The surface of ribosome-binding factor A that this binder covered was mixed in character: a greasy strip, an acidic flank and a polar, basic helix face. The target, from a Chloroflexota bacterium, belongs to a family that helps mature the small ribosomal subunit.

Target sequence: MTRRTDRIAGLLQREIGRLTTGRLKDPRLSRFVTIAHVKVSADLGHATVAVTVAGTQDDAREALAGLRSASGYIKRELHQRLNLKRTPELHFVRDTAIEEGDRVLSLLDDIKEQG

Starting binder, 90 residues: SERREKLVLAKVLMLQLLQMPDPGDLDYYEGEARFRARQDGDELLAVLTPKRVSDDGERSPAVVDAVVTADRIDVVRRTRDSVRTRTVPL

In silico complex, binder last:
């Protein structure tokens, strides 16, 4: 990943995060939702937006559906605010990093119980 | 599980606090952050650290810590110039 794509990813993460905390009125985004990270393709045509959602698996599904429904609006806001020559196509995915950490903690608890 | 739900909530709160701009600082957080958690007695301790830090030697990277107890989550963001806190009851 180049410094250019990393810089663009950081800008997208900040601005998408700002939009999700205060600007979007979709009821599916009423859950605790945040942007964990953004990765931008080398051709700058695509951005993967990893989203962390507090709550159930259904809460995460609903939040992602809301973000995908709002993607046209989000792209317009990013274009206007960041003055990008090309605004990447946004792909919202669920952040799974907490599940990996919880798995490690579960393994440690199992070892203690087995003694 | 209840522990997992607490850790997911803690991560959300930590990311929100990490991504909050400081007054007068326009470009504070950049890129991916690493989330780690450990059991310490009756508490869960979590740290969120940006994976990438600017080559700007003027500033320390932001670090976010959380302590998860039975009844609350305490989150602290520290930079060289600021401390911000958030406490959320469980």
């Amino acid at each position: 990943m180049t410094r250019r794509t990393d810089r663009i990813a950081g800008l997208l993460q900040r601005e998408i995060g700002r939009l999700t905390t205060g600007r979007l009125k979709d009821p599916r985004l009423s859950r605790f939702v945040t942007i964990a990270h953004v990765k931008v393709s080398a051709d700058l045509g695509h951005a993967t937006v990893a989203v962390t959602v507090a709550g159930t698996q259904d809460d995460a599904r609903e939040a992602l559906a809301g973000l995908r429904s709002a993607s046209g609006y989000i792209k317009r806001e990013l274009h206007q605010r960041l003055n990008l020559k090309r605004t990447p196509e946004l792909h919202f995915v669920r952040d799974t990093a907490i599940e990996e950490g919880d798995r490690v903690l579960s393994l440690l608890d199992d070892i203690k119980e087995q003694g | 599980s209840e522990r997992r739900e607490k850790l997911v909530l803690a991560k959300v709160l930590m990311l929100q606090l990490l991504q909050m701009p400081d007054p007068g600082d326009l470009d504070y957080y950049e890129g991916e952050a690493r989330f780690r958690a450990r059991q310490d007695g009756d508490e869960l301790l979590a740290v969120l650290t940006p994976k990438r830090v600017s080559d700007d030697g003027e500033r320390s990277p932001a670090v976010v810590d959380a302590v998860v107890t039975a009844d609350r989550i305490d989150v602290v963001r520290r930079t060289r110039d600021s401390v911000r806190t958030r406490t959320v009851p469980l």

The target's greasy strip included Phe32, Thr34, Thr52, Ala54 and Ile98. Asp95, Glu99, Asp102 and Asp109 supplied acid, while Gln13 and Arg14 lay on the polar helix. The binder's first helix did most of the covering: Val8, Leu9, Val12 and Leu15 met the strip, Lys11 paired with Asp95, and Arg3 paired with Asp109. A loop around binder residues 27 to 33 reached Gln13, Arg14 and His37.

Structures and directions of binding change alike were computed, and no measurement has confirmed them. Each candidate below was compared with the incumbent, the best design up to that point.

### Candidate 1: Gly31→Asn

Gly31, in the binder's loop, made only slight contact with the target's Gly10, Gln13 and Ala36. Relative to the incumbent, Gly31→Asn probably bound about the same, so the swap was not carried forward. In the model, Asn31 hydrogen-bonded to the backbone of the target's Val38, and Leu9 gained contact with Phe32. Those additions apparently brought little net benefit.

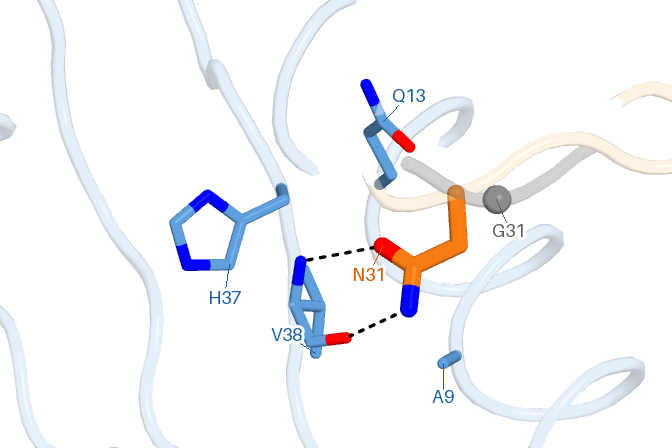
Gly31→Asn near the target's Gln13, His37 and Val38, with the old side chain gray, the new one orange and target residues blue. Dashes in these pictures mark polar contacts in a single prediction; the text counts only contacts that most of the models share.

### Candidate 2: Gly31→Leu

The same glycine, still lightly touching Gly10, Gln13 and Ala36, was exchanged for a large greasy residue. Predicted direction of binding to the target with Gly31→Leu: downward. The incumbent stood. The model did not place Leu31 reliably; a plausible reason is that an oily side chain suited the neighborhood of polar Gln13 poorly.

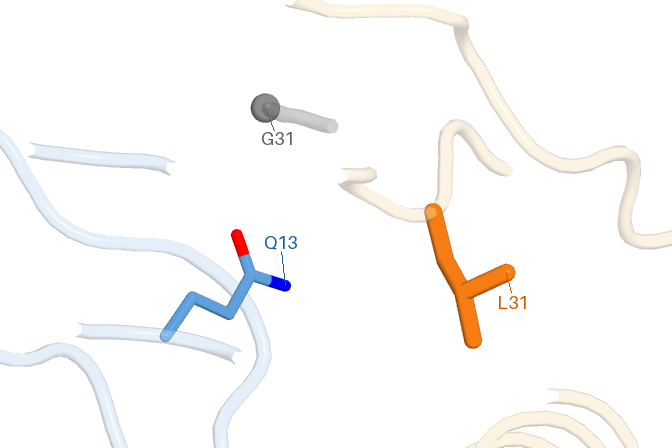
Gly31→Leu beside the target's Gln13, laid onto the earlier design's pose.

### Candidate 3: Glu32→Asn + Asp71→Ala

Glu32, a loop residue, lay against the target's His37; Asp71, in another loop, had no lasting contact with the target. The binder with Glu32→Asn + Asp71→Ala was expected to bind less avidly than the incumbent, which was kept. Neither new residue had a dependable modelled position. The contacts did not explain the result, nor could either swap be singled out.

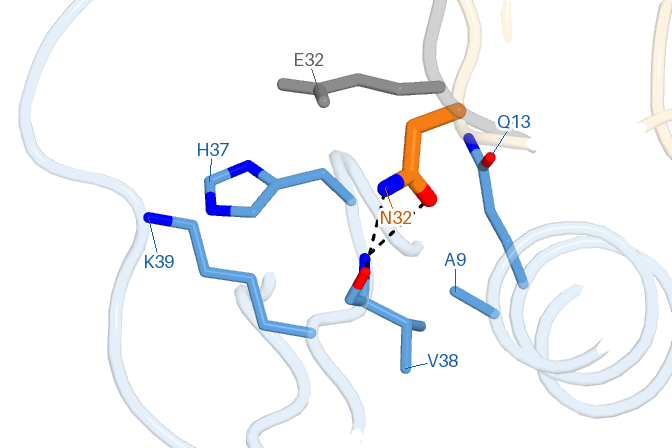
Glu32→Asn near the target's Gln13, His37 and Val38.

### Candidate 4: Lys11→Met + Leu15→Tyr

Both residues sat on the first helix. Lys11 paired with the target's Asp95 and lay along Thr52 and Ile98, while Leu15 covered Thr34 and Ala36. With the incumbent as the baseline, Lys11→Met + Leu15→Tyr was predicted to lower affinity for the target, and neither swap was retained. The new contacts could not be modelled with confidence. Met11 had no charge with which to answer Asp95, which may have contributed; the share due to Tyr15 was unknown.

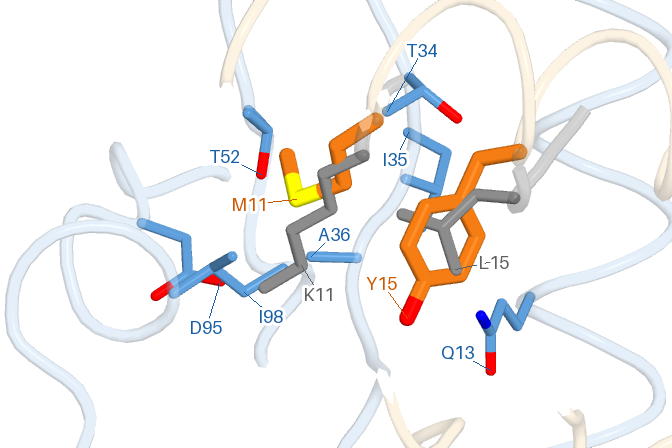
Lys11→Met and Leu15→Tyr near the target's Thr34, Ala36, Asp95 and Ile98.

### Candidate 5: Glu32→Lys + Ala37→Asp

Glu32 again began against the target's His37. Ala37, on the binder's first strand, had no lasting target contact. Predicted binding verdict for Glu32→Lys + Ala37→Asp: much worsened. The incumbent remained in place. No trustworthy arrangement emerged for either residue. Reversing the charge at position 32 placed a positive group near the target's His37 and Lys39, a possible source of repulsion, although Asp37 may have contributed.

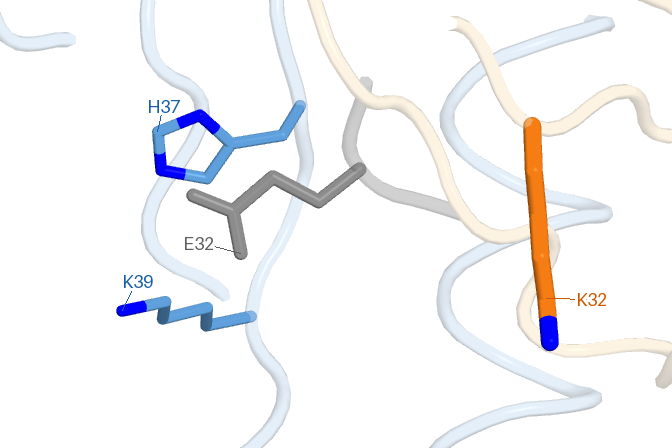
Glu32→Lys near the target's His37 and Lys39, laid onto the earlier design's pose.

### Candidate 6: Arg3→His

Arg3, near the start of the first helix, formed a salt bridge with the target's Asp109. Arg3→His was predicted to render the binder less sticky toward the target, and Arg3 was kept. The modelled position of His3 was uncertain. Histidine is shorter than arginine and often uncharged, so it probably answered the acid less well.

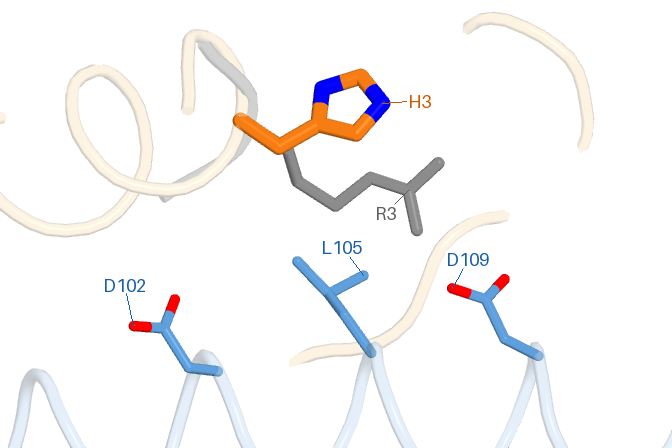
Arg3→His near the target's Asp102, Leu105 and Asp109.

### Candidate 7: Val12→Lys + Gln16→Leu

Val12 sat mid-helix against the target's Phe32, Thr34, Thr52 and Ala54. Gln16, one turn on, made slight contact with Val33 and Thr34. Relative to the incumbent, Val12→Lys + Gln16→Leu probably bound far worse, and both swaps were dropped. Neither new side chain was placed reliably. A charged lysine probably fared badly in Val12's largely greasy surroundings, though the pair left Leu16's part unresolved.

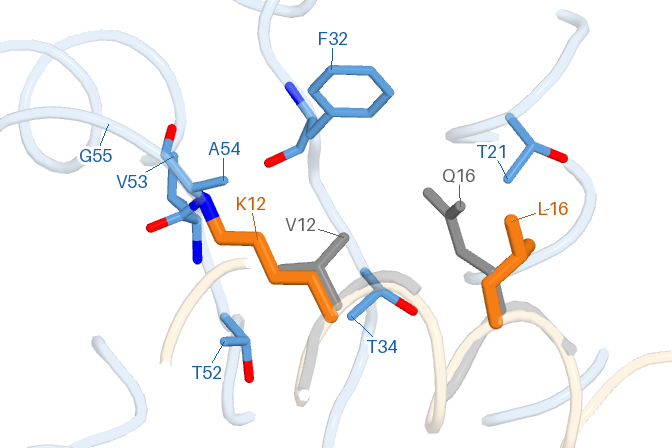
Val12→Lys and Gln16→Leu near the target's Phe32, Thr34, Thr52 and Ala54, laid onto the earlier design's pose.

### Candidate 8: Ser1→Gly + Lys11→Pro

Ser1, at the binder's tip, grazed the target's Asp102. Lys11 still held Asp95 and lay along Thr52 and Ile98. Predicted direction of binding with Ser1→Gly + Lys11→Pro: strongly downward. The incumbent was unchanged. The model offered no secure contacts for either replacement. Proline lacks lysine's charge and tends to disrupt helices, so Pro11 was the likelier culprit, without proof from a single swap.

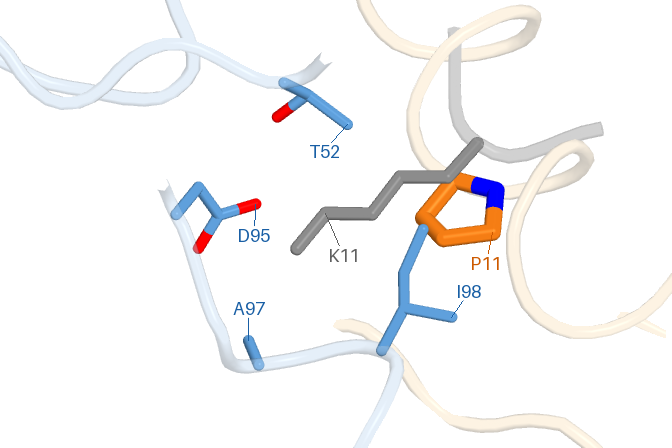
Lys11→Pro near the target's Thr52, Asp95 and Ile98, laid onto the earlier design's pose.

### Candidate 9: Gln19→Tyr + Glu32→Asn

Gln19, late in the first helix, hydrogen-bonded to the target's Thr34 and to the backbone of Ile35. Glu32 touched His37. The binder with Gln19→Tyr + Glu32→Asn was expected to bind far more avidly than the incumbent, and both swaps were carried forward. The pose shifted. Tyr19 kept its bond to the Ile35 backbone, added one to Gln13, and spread over Gln13, Arg14, Gly17 and Ile35; Asn32 stayed against His37. Tyrosine's broad ring and polar end probably suited this mixed surface, but the two swaps were not separated.

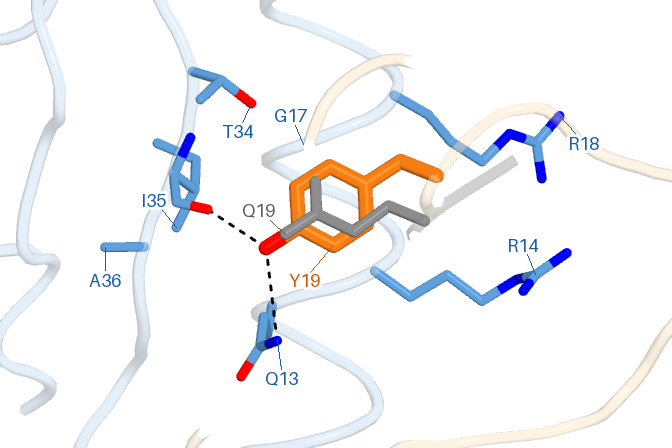
Gln19→Tyr among the target's Gln13, Arg14, Gly17 and Ile35.

### Candidate 10: Arg4→Lys

In the new incumbent, Arg4 lay against the target's Ile98 and formed a salt bridge with Asp102. With that design as the baseline, Arg4→Lys was predicted to raise affinity for the target, and Lys4 was adopted. It retained both contacts and added Glu99, including a hydrogen bond to that residue's backbone. The additional contact with Glu99 was a reasonable explanation. Elsewhere, the binder's Glu30 came to rest against the target's Arg7.

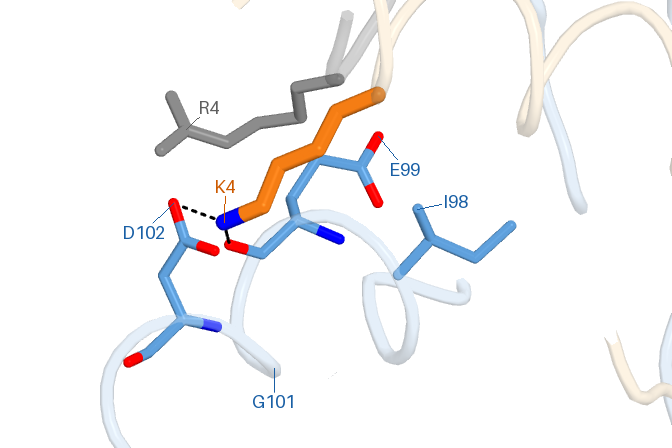
Arg4→Lys near the target's Ile98, Glu99 and Asp102.

### Candidate 11: Val12→Lys + Glu30→Arg

Val12 nestled against the target's Phe32, Thr34 and Thr52. Glu30, in the loop, paired with Arg7. Predicted binding verdict for Val12→Lys + Glu30→Arg: much worsened. Neither swap was kept. The model gave no dependable placement for the new residues. Lys12 brought charge to a greasy site, and Arg30 set like charge against Arg7; either could have done harm, and the pair did not say which did more.

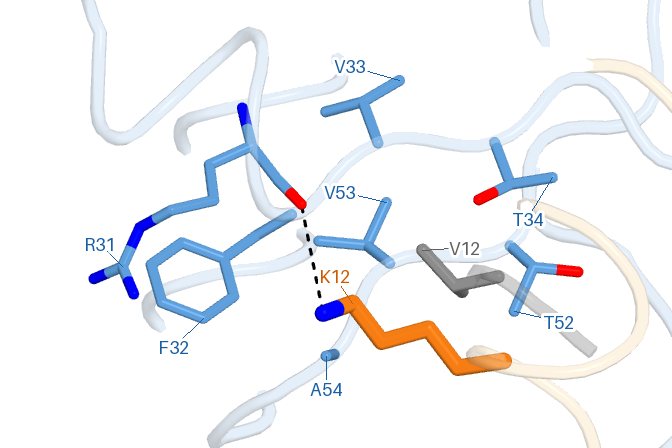
Val12→Lys near the target's Phe32, Val33, Thr34 and Thr52.

### Candidate 12: Leu7→Phe + Arg52→Leu

Leu7, on the first helix, touched the target's Ile98; Arg52, in a distant loop, had no lasting contact. Leu7→Phe + Arg52→Leu was predicted to render the binder far less sticky toward the target, so the incumbent stayed. Phe7 touched Gly101 instead of Ile98, and Leu52 still met nothing on the target. Lys4 lost its bond to the Glu99 backbone, and Phe35 came away from Ile98. The larger ring may have disturbed this neighborhood.

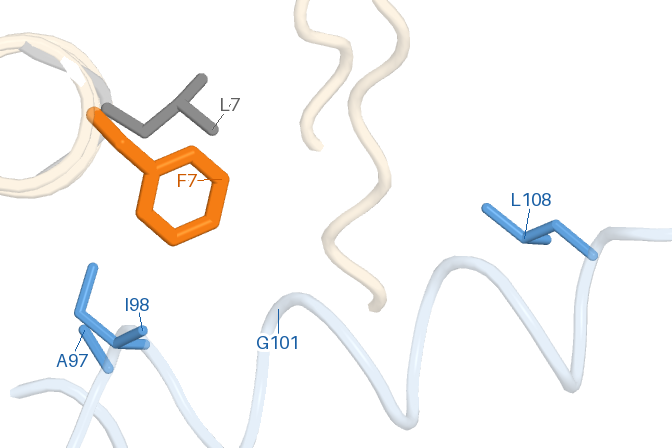
Leu7→Phe near the target's Ile98 and Gly101.

### Candidate 13: Arg3→Lys + Lys4→Glu

Arg3 had no lasting target contact in this incumbent's model. Lys4 joined Ile98, Glu99 and Asp102. Relative to the incumbent, Arg3→Lys + Lys4→Glu probably bound worse, and neither was retained. Lys3 only grazed Asp109, while Glu4 lay against Asp102, acid facing acid. That repulsion was the likeliest reason, though Lys3 was not tested alone.

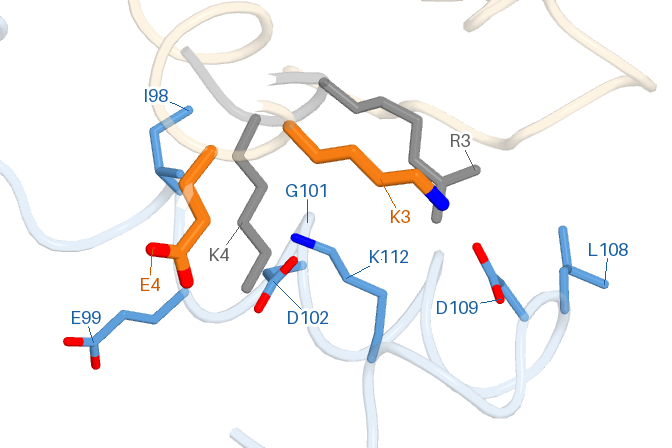
Arg3→Lys and Lys4→Glu near the target's Ile98, Glu99, Asp102 and Asp109.

### Candidate 14: Ala33→Glu

Ala33, in the loop, made light contact with the target's Gln13. Predicted direction of binding with Ala33→Glu: strongly downward. Alanine was kept. Glu33 still made only light contact with Gln13, but Glu30 left Arg7 and Asn32 lost its hydrogen bond to the Val38 backbone. The bigger, charged side chain may have unsettled the loop.

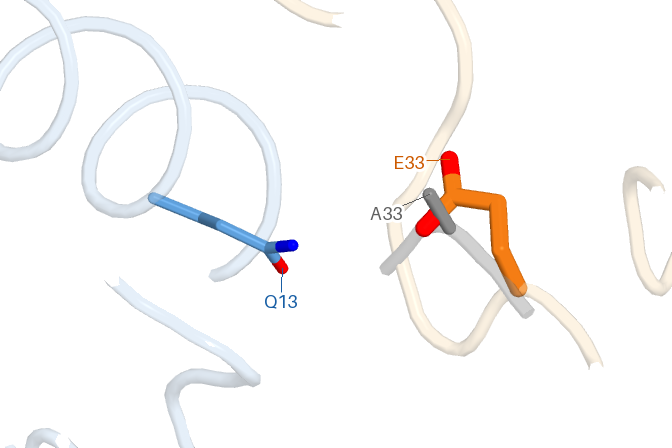
Ala33→Glu beside the target's Gln13.

### Candidate 15: Leu9→Tyr + Ala37→Gly

Leu9 lay on the target's Phe32 and Ala54, while Ala37 joined Lys112 backbone to backbone. The binder with Leu9→Tyr + Ala37→Gly was expected to bind far less avidly than the incumbent, which held its place. No reliable contacts could be assigned to the new residues. Tyrosine's bulk and polar end possibly suited the greasy site less well, but Gly37 was also a suspect.

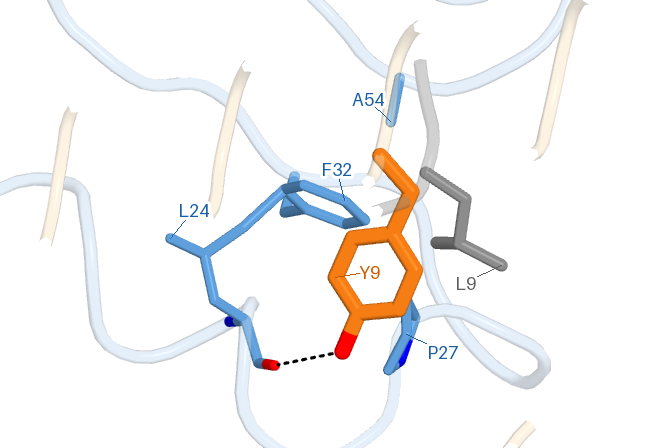
Leu9→Tyr near the target's Phe32 and Ala54.

### Candidate 16: Leu15→Phe + Arg52→Tyr

Leu15 covered the target's Thr34 and Ala36; Arg52 had no lasting contact. With the incumbent as the baseline, Leu15→Phe + Arg52→Tyr was predicted to raise affinity for the target, and both swaps entered the new incumbent. Phe15 touched the same two residues, and Tyr52 still touched none. Lys4 gained Leu105 and Tyr19 gained Arg18, while Tyr19's bond to Gln13 and Glu30's contact with Arg7 were lost. A larger greasy surface at position 15 may have helped, but the swaps were not separated.

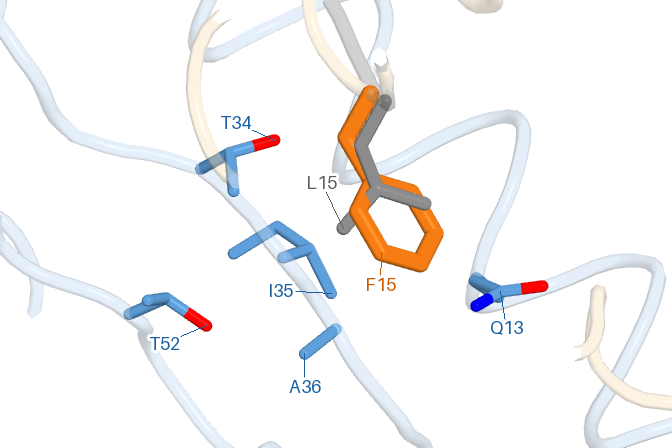
Leu15→Phe near the target's Thr34 and Ala36.

### Candidate 17: Val12→Thr

Val12 now touched the target's Phe32, Val33, Thr34 and Thr52. Predicted binding verdict for Val12→Thr: much worsened. Valine stayed. Thr12 kept only Phe32; Lys4 lost Leu105 and the Glu99 backbone, and Leu7 lost Ile98. New contacts from the binder's Tyr52 to the target's Arg3 and Asp6 did not compensate. Threonine is close to valine in size but more polar, so lost greasiness was the probable cause.

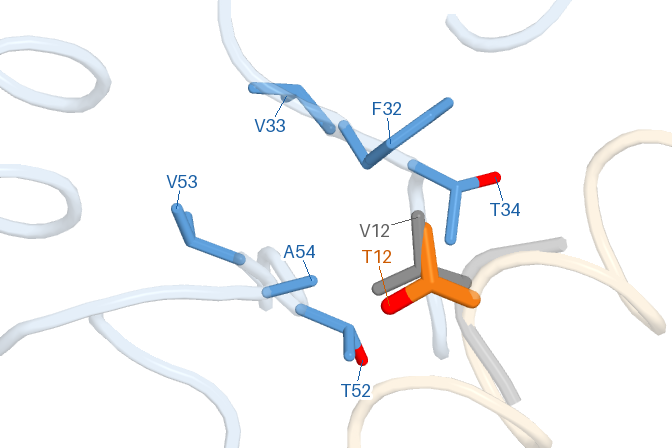
Val12→Thr near the target's Phe32, Val33, Thr34 and Thr52.

### Candidate 18: Lys4→Phe + Phe35→Tyr

Lys4 touched Ile98, Glu99 and Leu105 and hydrogen-bonded to the Glu99 backbone. Phe35, on the first strand, lay against Ile98. Lys4→Phe + Phe35→Tyr was predicted to render the binder far less sticky toward the target, and neither swap was taken up. Phe4 touched Ile98, Glu99 and Asp102 but lost the hydrogen bond, and Tyr35 had no lasting contact. Phe4 also had no charge to offer the acidic flank, a likely part of the loss.

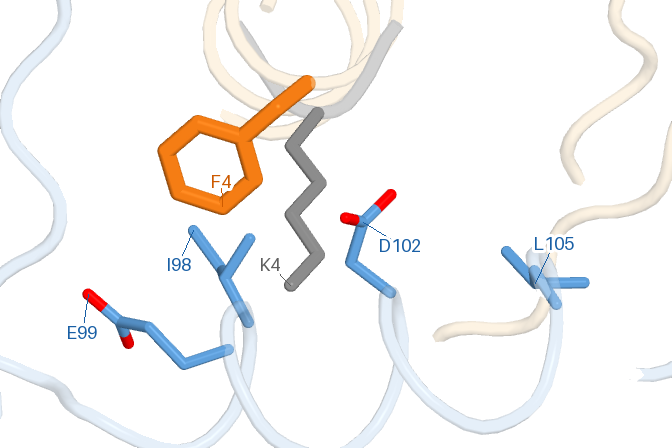
Lys4→Phe near the target's Ile98, Glu99, Asp102 and Leu105.

### The design that emerged

The overall best was candidate 16, carrying Arg4→Lys, Leu15→Phe, Gln19→Tyr, Glu32→Asn and Arg52→Tyr. It was predicted to bind far better than the starting design, through a confidently modelled interface.

Final binder: SERKEKLVLAKVLMFQLLYMPDPGDLDYYEGNARFRARQDGDELLAVLTPKYVSDDGERSPAVVDAVVTADRIDVVRRTRDSVRTRTVPL

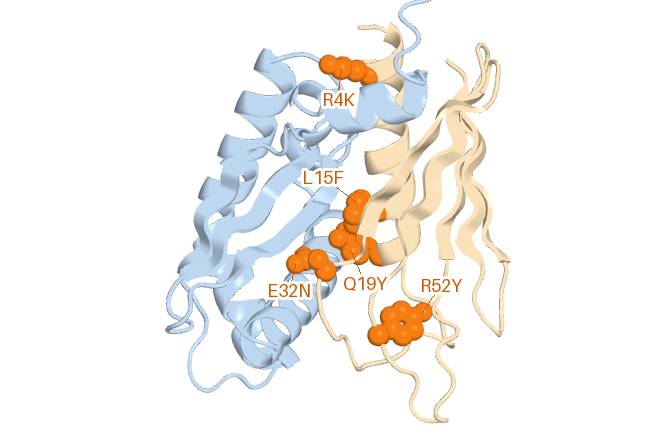
The whole final complex, with the target pale blue, the binder pale orange and the side chains that differ from the start shown as orange spheres.

### What this target wanted from a binder

The predictions favored a first helix with a greasy middle and positive charges toward the acidic flank. Position 12 gave the firmest lesson: it called for valine, since threonine alone was strongly disfavored and lysine failed in two pairs. Leucines at 7 and 9 and phenylalanine at 35 looked worth keeping, though their replacements were tested only in company.

At position 4, lysine was favored over arginine in a single swap, while glutamate and phenylalanine appeared in losing pairs. Arginine at 3 was favored over histidine. Lysine at 11 suited Asp95; methionine and proline fell short, each alongside another swap.

Tyrosine at 19 and phenylalanine at 15 belonged to favored pairs, so their individual worth remained likely, not settled. Tyrosine at 15 had appeared in a losing pair.

In the loop, the predictions favored a small residue at 33 and disfavored leucine at 31, where asparagine was tolerated. Asparagine at 32 had mixed support, losing in one pair and winning in another; lysine there was best avoided. Above all, the predictions advised against charge in the greasy strip and acid against the acidic flank.